Scientist: The target is VacJ from Brumimicrobium: MNEPITINRNAVLIIPKQAFFDWANSVFPEDPTNATDYSEYNTYLIAEDSFQDNAEEALENYWEFIFENELFDISTDDDDWPKDLTWELFKSFFNFHFSSIVTDLEDNPFYMEN

The starting binder is: DDEEELEGNREGLRRIRRKLARQIFFVRKRIQELVAEKLSPEEQKEFAKKFKEYNQEAKELQKSGDLEALIAFLRAELEELKEIKEELEKL

A model of the two together, with the target as the first chain:
């Protein structure tokens, strides 16, 4: 077994807020979404960034993709999504937690799913 | 407590649904790139129509509350999308 390594990525954890649940439940009131459904938050690996103290700059290149992916998890139909995906709306839907040190404890390489 | 056990089983199924949706999102994004690169505008419209049809079926199943049927549909969609992606990559 090889020594664990620190990887050249930062992790960002996306934590839904009430506005996200309110939107999801407006789309599918028949199948409500609540905090217990999101006890397992999505984590994204992003490039290392010298502006780690400024989450907005760290997420500048990623937040729209993240927003779309989180909305897609609820509805694959983008007609159901908010019509104007803005940074301010993103912040109203999600808290995020930033981790600048990520250690891989496994020996085997990452693989790419297609 | 039977009710708690049933809720736990549905929680696991919801997790599976989300994972499938995630995988579908990524494959669809890749397909859209390939379609824009390699296919005519008319063929591009046919793919947009195909995705719209998938969306309508998934939405109907989600509204029905039949989570297992929804998961089965999403698995089938993912398999079809992977085949489409492979064919487009050969062009």
């Amino acid at each position: 077994m090889n020594e664990p390594i620190t990887i050249n990525r930062n992790a960002v954890l996306i934590i839904p807020k009430q506005a996200f649940f309110d939107w999801a439940n407006s789309v599918f009131p028949e199948d409500p979404t609540n905090a217990t459904d999101y006890s397992e938050y999505n984590t994204y690996l992003i490039a290392e960034d010298s502006f780690q103290d400024n989450a907005e700059e760290a997420l500048e290149n990623y937040w729209e993709f993240i927003f779309e992916n989180e909305l897609f998890d609820i509805s694959t139909d983008d007609d159901d999504w908010p019509k104007d995906l803005t940074w301010e709306l993103f912040k109203s839907f999600f808290n995020f937690h930033f981790s600048s040190i990520v250690t891989d404890l496994e020996d085997n390489p990452f693989y790419m799913e297609n | 407590d039977d009710e708690e056990e049933l809720e736990g089983n549905r929680e696991g199924l919801r997790r599976i649904r989300r994972k499938l949706a995630r995988q579908i999102f990524f494959v669809r994004k890749r397909i859209q790139e390939l379609v824009a690169e390699k296919l005519s505008p008319e063929e591009q419209k046919e793919f947009a129509k195909k995705f719209k049809e998938y969306n309508q079926e998934a939405k109907e199943l989600q509204k029905s509350g039949d989570l297992e049927a929804l998961i089965a549909f999403l698995r089938a969609e993912l398999e079809e999308l992977k085949e489409i992606k492979e064919e487009l990559e050969k062009l």

Colleague: None of these binders has been made or tested, so all structures and binding effects are predictions.

Scientist: Take alanine 21 to glycine with lysine 63 to leucine. The binder's Ala21 rests against the target's Phe72, and its Lys63 against Phe28 and Glu30. Is this design predicted to bind more strongly than the parent sequence?

Colleague: No, more weakly. Gly21 hardly reaches Phe72, Leu63 keeps only Phe28, and the binder's Lys59 loses its salt bridge to the target's Asp77. Glycine may also loosen the first helix.

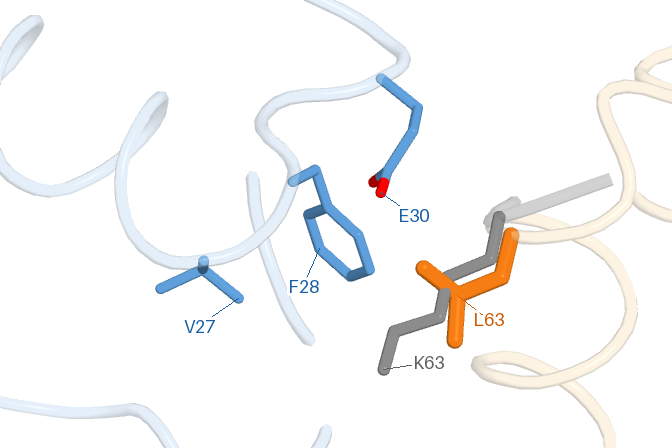
Lysine 63 to leucine beside the target's Val27, Phe28 and Glu30, with the old side chain gray, the new one orange and target residues blue. Here and below, any dashes link polar atoms that lie close in one sampled model; only those that persist from model to model count as bonds in the text.

Scientist: Arginine 14 to glutamate comes with lysine 85 to arginine. Arg14 pairs with the target's Asp31 and Asp37, while Lys85 grazes its Asn114. Does this weaken predicted binding?

Colleague: No, it looks unaffected. Neither new residue holds a steady contact, but the binder's Arg17 gains a salt bridge to the target's Asp73, which may compensate.

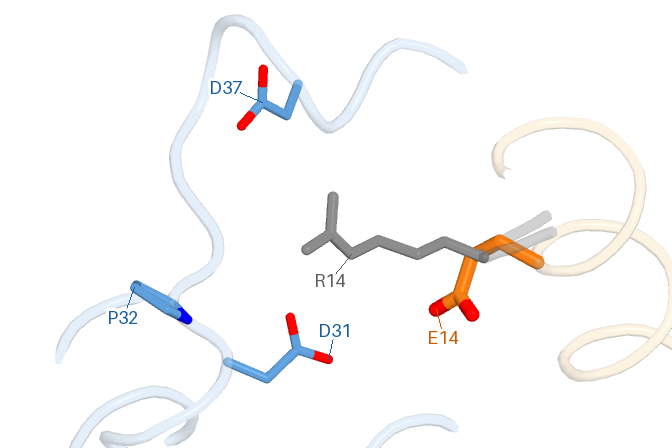
Arginine 14 to glutamate near the target's Asp31 and Asp37.

Scientist: Consider valine 27 to leucine and lysine 59 to histidine. Val27 has no steady partner; Lys59 lies against the target's Phe28 and bridges to Asp77 and Asp80. Is it correct that this design outperforms the parent sequence in the model?

Colleague: Incorrect; it is on par. Leu27 stays out of contact. His59 keeps Phe28 and hydrogen-bonds to Asp80, perhaps making up for the lost salt bridges.

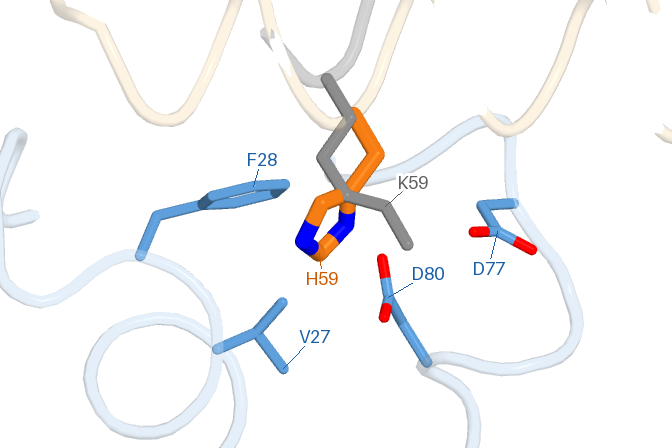
Lysine 59 to histidine among the target's Phe28, Asp77 and Asp80.

Scientist: In arginine 17 to histidine with isoleucine 24 to tyrosine, Arg17 starts out hydrogen-bonded to the backbone of the target's Asp73, and Ile24 touching its Phe72. A predicted upgrade or downgrade?

Colleague: A downgrade. His17 only brushes Asp73. Tyr24 touches Phe72 and the target's Thr76, but the binder's Ala21 loses Phe72 and its Asn55 loses a bond to Thr76's backbone. Shorter reach at 17 or crowding at 24 could be responsible.

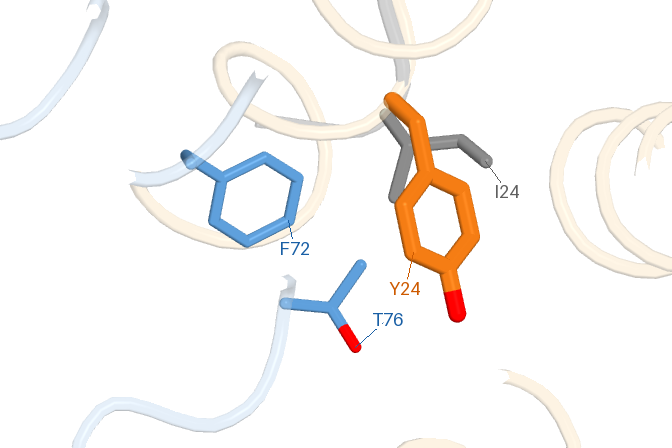
Isoleucine 24 to tyrosine beside the target's Phe72 and Thr76.

Scientist: What about glutamate 11 to glutamine and arginine 28 to alanine? Glu11 skims the target's Thr36 and Asp37, and Arg28 leans on its Phe72. Do the predictions make this worth pursuing?

Colleague: No, it is expected to bind worse. Gln11 still skims Asp37, while Ala28 has no steady contact. Arginine's long side chain probably helps cover the aromatic ring, though neither change is isolated.

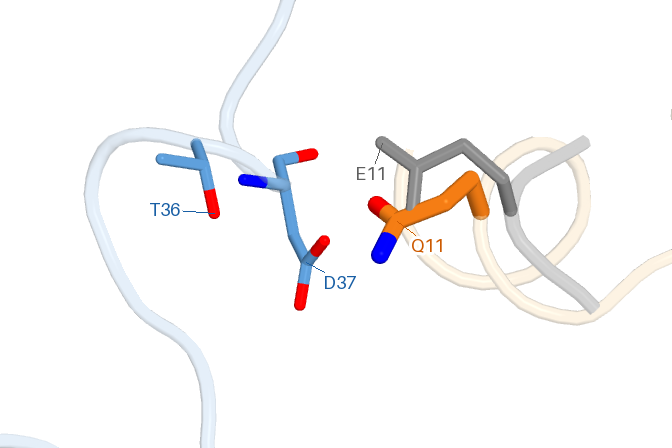
Glutamate 11 to glutamine near the target's Thr36 and Asp37.

Scientist: Now glutamate 11 to glutamine accompanies lysine 59 to leucine, replacing the lysine that meets the target's Phe28, Asp77 and Asp80. Does this enhance predicted binding?

Colleague: No, it reduces it. Gln11 hydrogen-bonds to the target's Asp37, but Leu59 retains only Phe28. Unlike histidine, leucine offers the aspartates no polar partner, a plausible cost, although Gln11 appears in both of these weaker designs.

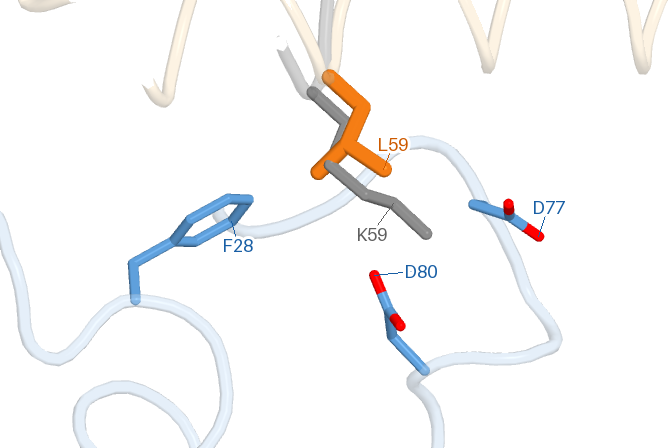
Lysine 59 to leucine near the target's Phe28, Asp77 and Asp80.

Scientist: Isoleucine 24 to glutamate and arginine 28 to glutamate replace two residues lying against the target's Phe72. Is this a stronger binder in the model?

Colleague: No, weaker. Glu24 still touches the ring, while Glu28 scarcely does. Carboxylates are probably poor cover for a hydrophobic side chain on such an acidic surface.

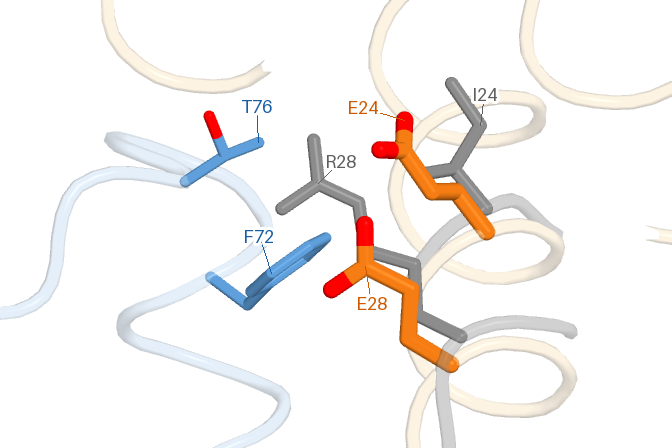
Isoleucine 24 to glutamate and arginine 28 to glutamate by the target's Phe72 and Thr76.

Scientist: Take arginine 14 to glutamate with arginine 18 to tyrosine. Arg14 bridges to the target's Asp31 and Asp37, and Arg18 rests on its Tyr38. Is binding expected to weaken?

Colleague: Yes, it is. Tyr18 spreads over Tyr38 and the target's Asp73 and Ile74, but Glu14 sits close to the like-charged Asp31. Since Glu14 was tolerated earlier, losing both positive charges may be the trouble.

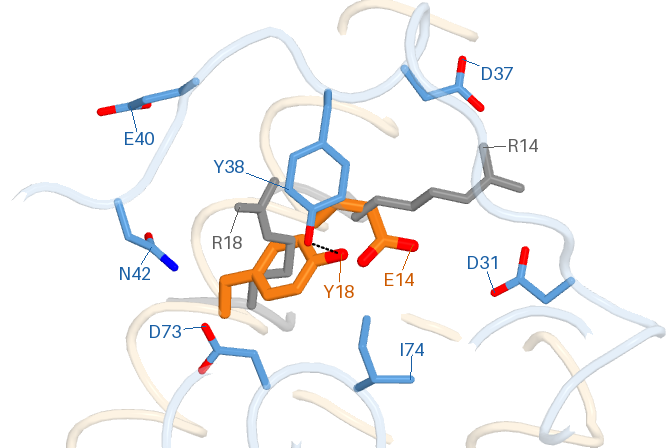
Arginine 14 to glutamate and arginine 18 to tyrosine near the target's Asp31, Tyr38, Asp73 and Ile74.

Scientist: Consider asparagine 55 to glutamine with lysine 59 to tyrosine. Asn55 hydrogen-bonds to the target's Thr76, through both side chain and backbone, and touches Asp77; Lys59 meets Phe28, Asp77 and Asp80. Would it be correct to expect this to outperform the parent sequence?

Colleague: Incorrect; it is predicted to underperform badly. Gln55 keeps only the backbone hydrogen bond, and Tyr59 touches Phe28 and Asp80 without salt bridges. Both larger residues may fit this patch poorly.

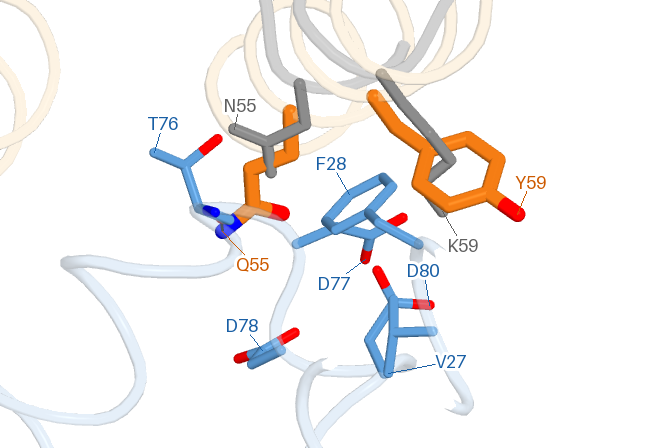
Asparagine 55 to glutamine and lysine 59 to tyrosine by the target's Phe28, Thr76, Asp77 and Asp80.

Scientist: With glutamine 62 to lysine and lysine 63 to arginine, both old residues touch the target's Phe28, and Lys63 also its Glu30. Upgrade or downgrade, by prediction?

Colleague: An upgrade, and this becomes the parent sequence. Lys62 keeps Phe28 and adds a salt bridge to the target's Asp31, while Arg63 retains both contacts. The binder's Arg17 also bridges to the target's Asp73. Long, positive side chains seem to suit an aromatic ring flanked by acids.

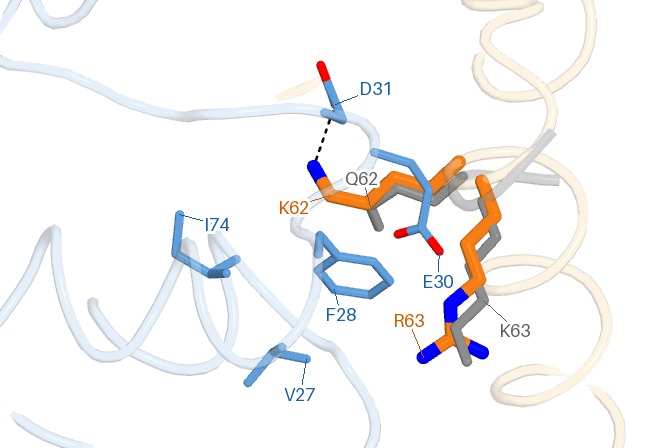
Glutamine 62 to lysine and lysine 63 to arginine around the target's Phe28, Glu30 and Asp31.

Scientist: In arginine 22 to methionine with phenylalanine 26 to methionine, Arg22 starts hydrogen-bonded to the target's Asn42, and Phe26 against its Phe65. Worth pursuing?

Colleague: Not for predicted binding, which is unchanged. Met22 merely grazes Asn42 and the target's Asn69, so arginine's bond seems dispensable. Met26 preserves the hydrophobic contact with Phe65.

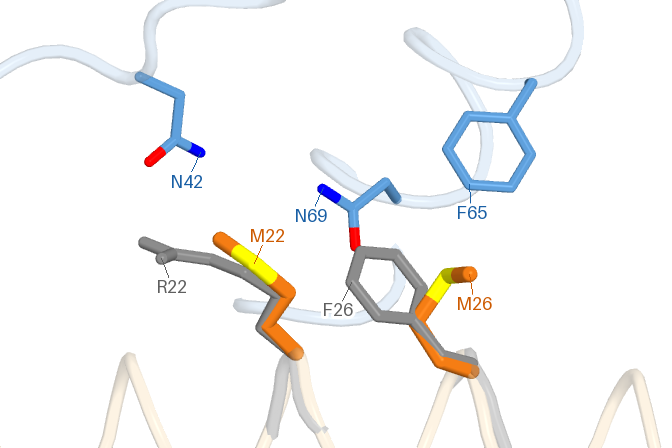
Arginine 22 to methionine and phenylalanine 26 to methionine near the target's Asn42, Phe65 and Asn69.

Scientist: What about arginine 17 to asparagine and asparagine 55 to histidine? Arg17 grips the target's Asp73, and Asn55 bonds to its Thr76 while touching Asp77. Does modelled binding improve?

Colleague: No, it falls sharply. Asn17 hardly reaches Asp73, His55 stays in contact but loses the hydrogen bond, and the binder's Lys62 loses its bridge to the target's Asp31. Disrupting polar contacts on two helices likely explains the drop.

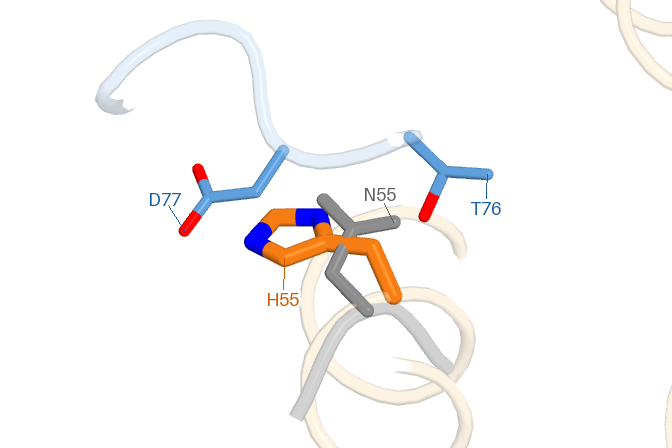
Asparagine 55 to histidine beside the target's Thr76 and Asp77.

Scientist: Take arginine 22 to asparagine and asparagine 55 to aspartate. The old residues hydrogen-bond to the target's Asn42 and Thr76, respectively. Is this predicted to be a stronger binder?

Colleague: Yes, stronger, so it is the new parent sequence. Asn22 bonds to both Asn42 and the target's Asn69. Asp55 keeps the Thr76 bond despite sitting near the like-charged Asp77, and the binder's Lys52 gains bridges to the target's Asp77 and Asp78. These added polar contacts may outweigh the repulsion, but neither change can be credited alone.

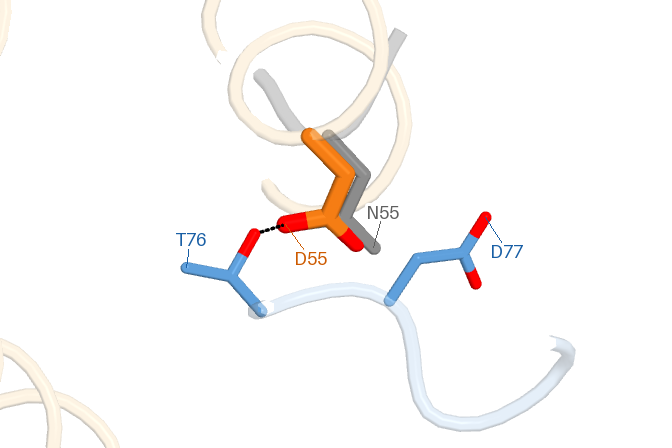
Asparagine 55 to aspartate beside the target's Thr76 and Asp77.

Scientist: Alanine 58 to leucine comes with lysine 85 to arginine. Ala58 has no steady partner, and Lys85 brushes the target's Asn114. Does predicted binding suffer?

Colleague: No, it looks unaffected. Leu58 reaches the target's Thr76 and Arg85 holds no steady contact. The extra packing apparently adds little.

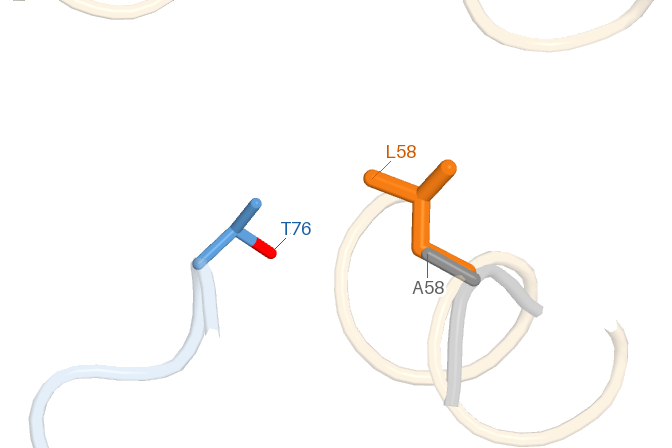
Alanine 58 to leucine next to the target's Thr76.

Scientist: Consider lysine 29 to phenylalanine with aspartate 55 to phenylalanine. Lys29 pairs with the target's Glu68, and Asp55 bonds to its Thr76. Is it correct that this outperforms the parent sequence?

Colleague: Incorrect; predicted binding is far worse. Phe29 trades the salt bridge for contact with the target's Phe65. Phe55 touches Thr76 and Asp77 but cannot hydrogen-bond. All three designs with a larger residue at 55 fare very poorly, suggesting a size limit, though each carries a second change.

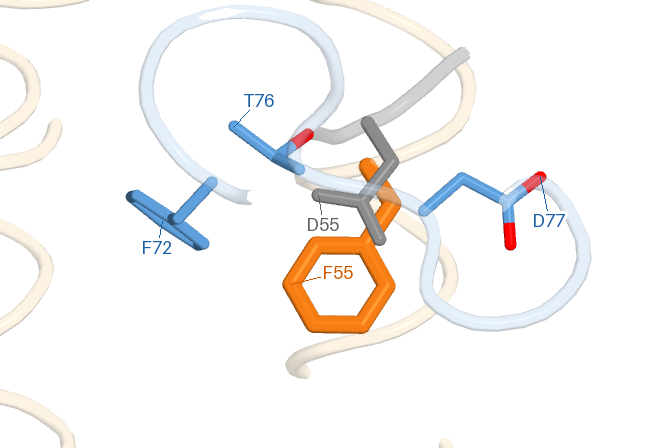
Aspartate 55 to phenylalanine near the target's Phe72, Thr76 and Asp77.

Scientist: With isoleucine 24 to valine and lysine 29 to arginine, the old residues meet the target's Phe72 and Glu68, respectively. A computed upgrade or downgrade?

Colleague: Neither; a sideways move. Val24 still touches Phe72, and Arg29 keeps the salt bridge while reaching the target's Phe65. Both preserve the original chemistry, which probably explains the tie.

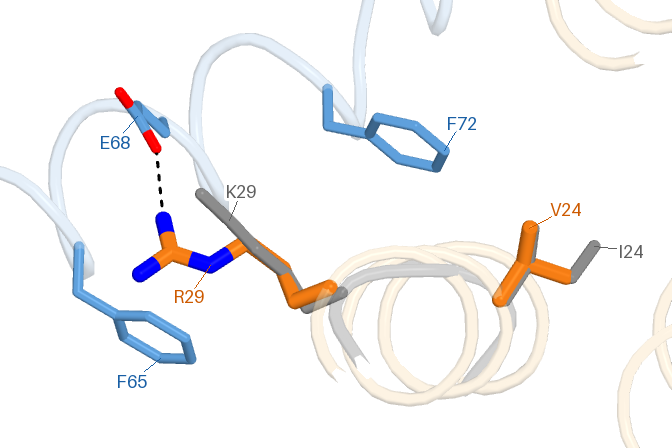
Isoleucine 24 to valine and lysine 29 to arginine by the target's Phe65, Glu68 and Phe72.

Scientist: Arginine 30 to glutamine and alanine 76 to lysine alter two binder residues with no steady target contact. Worth pursuing?

Colleague: Not for binding, which is predicted to stay level. Neither new residue engages the target, and the binder's Asn22 loses its bond to the target's Asn42 without evident cost.

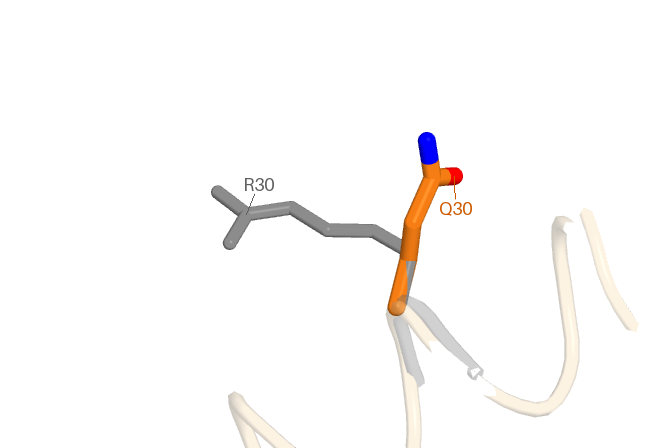
Arginine 30 to glutamine, with no target residue close enough to draw.

Scientist: Which design comes out best overall?

Colleague: The one carrying glutamine 62 to lysine, lysine 63 to arginine, arginine 22 to asparagine and asparagine 55 to aspartate. It is predicted to bind far better than the start, with a confidently modelled interface.

Its sequence is: DDEEELEGNREGLRRIRRKLANQIFFVRKRIQELVAEKLSPEEQKEFAKKFKEYDQEAKELKRSGDLEALIAFLRAELEELKEIKEELEKL

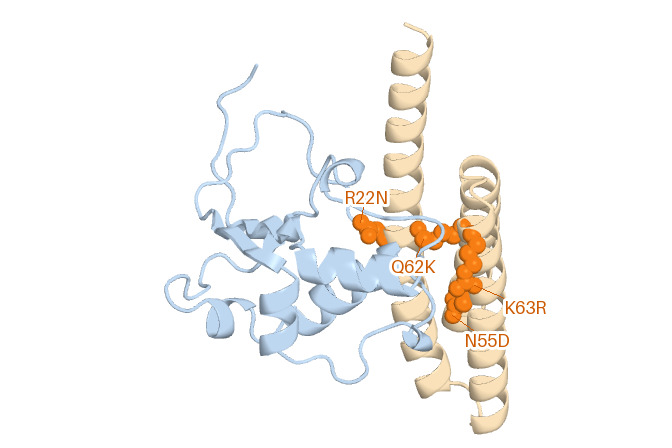
The final complex, with the target pale blue, the binder pale orange and side chains that differ from the start as orange spheres.

Scientist: So what does this target want from a binder?

Colleague: The predictions favor covering its aromatic residues and complementing the acids around them. On the binder's first helix, that means isoleucine or valine at 24, Phe25 and Arg28 around the target's Phe72, and phenylalanine or methionine at 26 against Phe65. Arg17 and Arg18 meet the target's Asp73, a positive residue at 29 meets Glu68, and Asn22 suits Asn42 and Asn69.

On the second helix, they favor long, positive side chains at 52, 59, 62 and 63, facing the target's Phe28, Glu30, Asp31 and Asp77 through Asp80, with histidine tolerated at 59. Position 55 appears to need a small hydrogen-bonding partner for the target's Thr76.

Since the changes come in pairs, the cautions are inferences: avoid bulk at 55, leucine or tyrosine at 59, shorter replacements for Arg17, and acidic residues or lost coverage around the target's Phe72.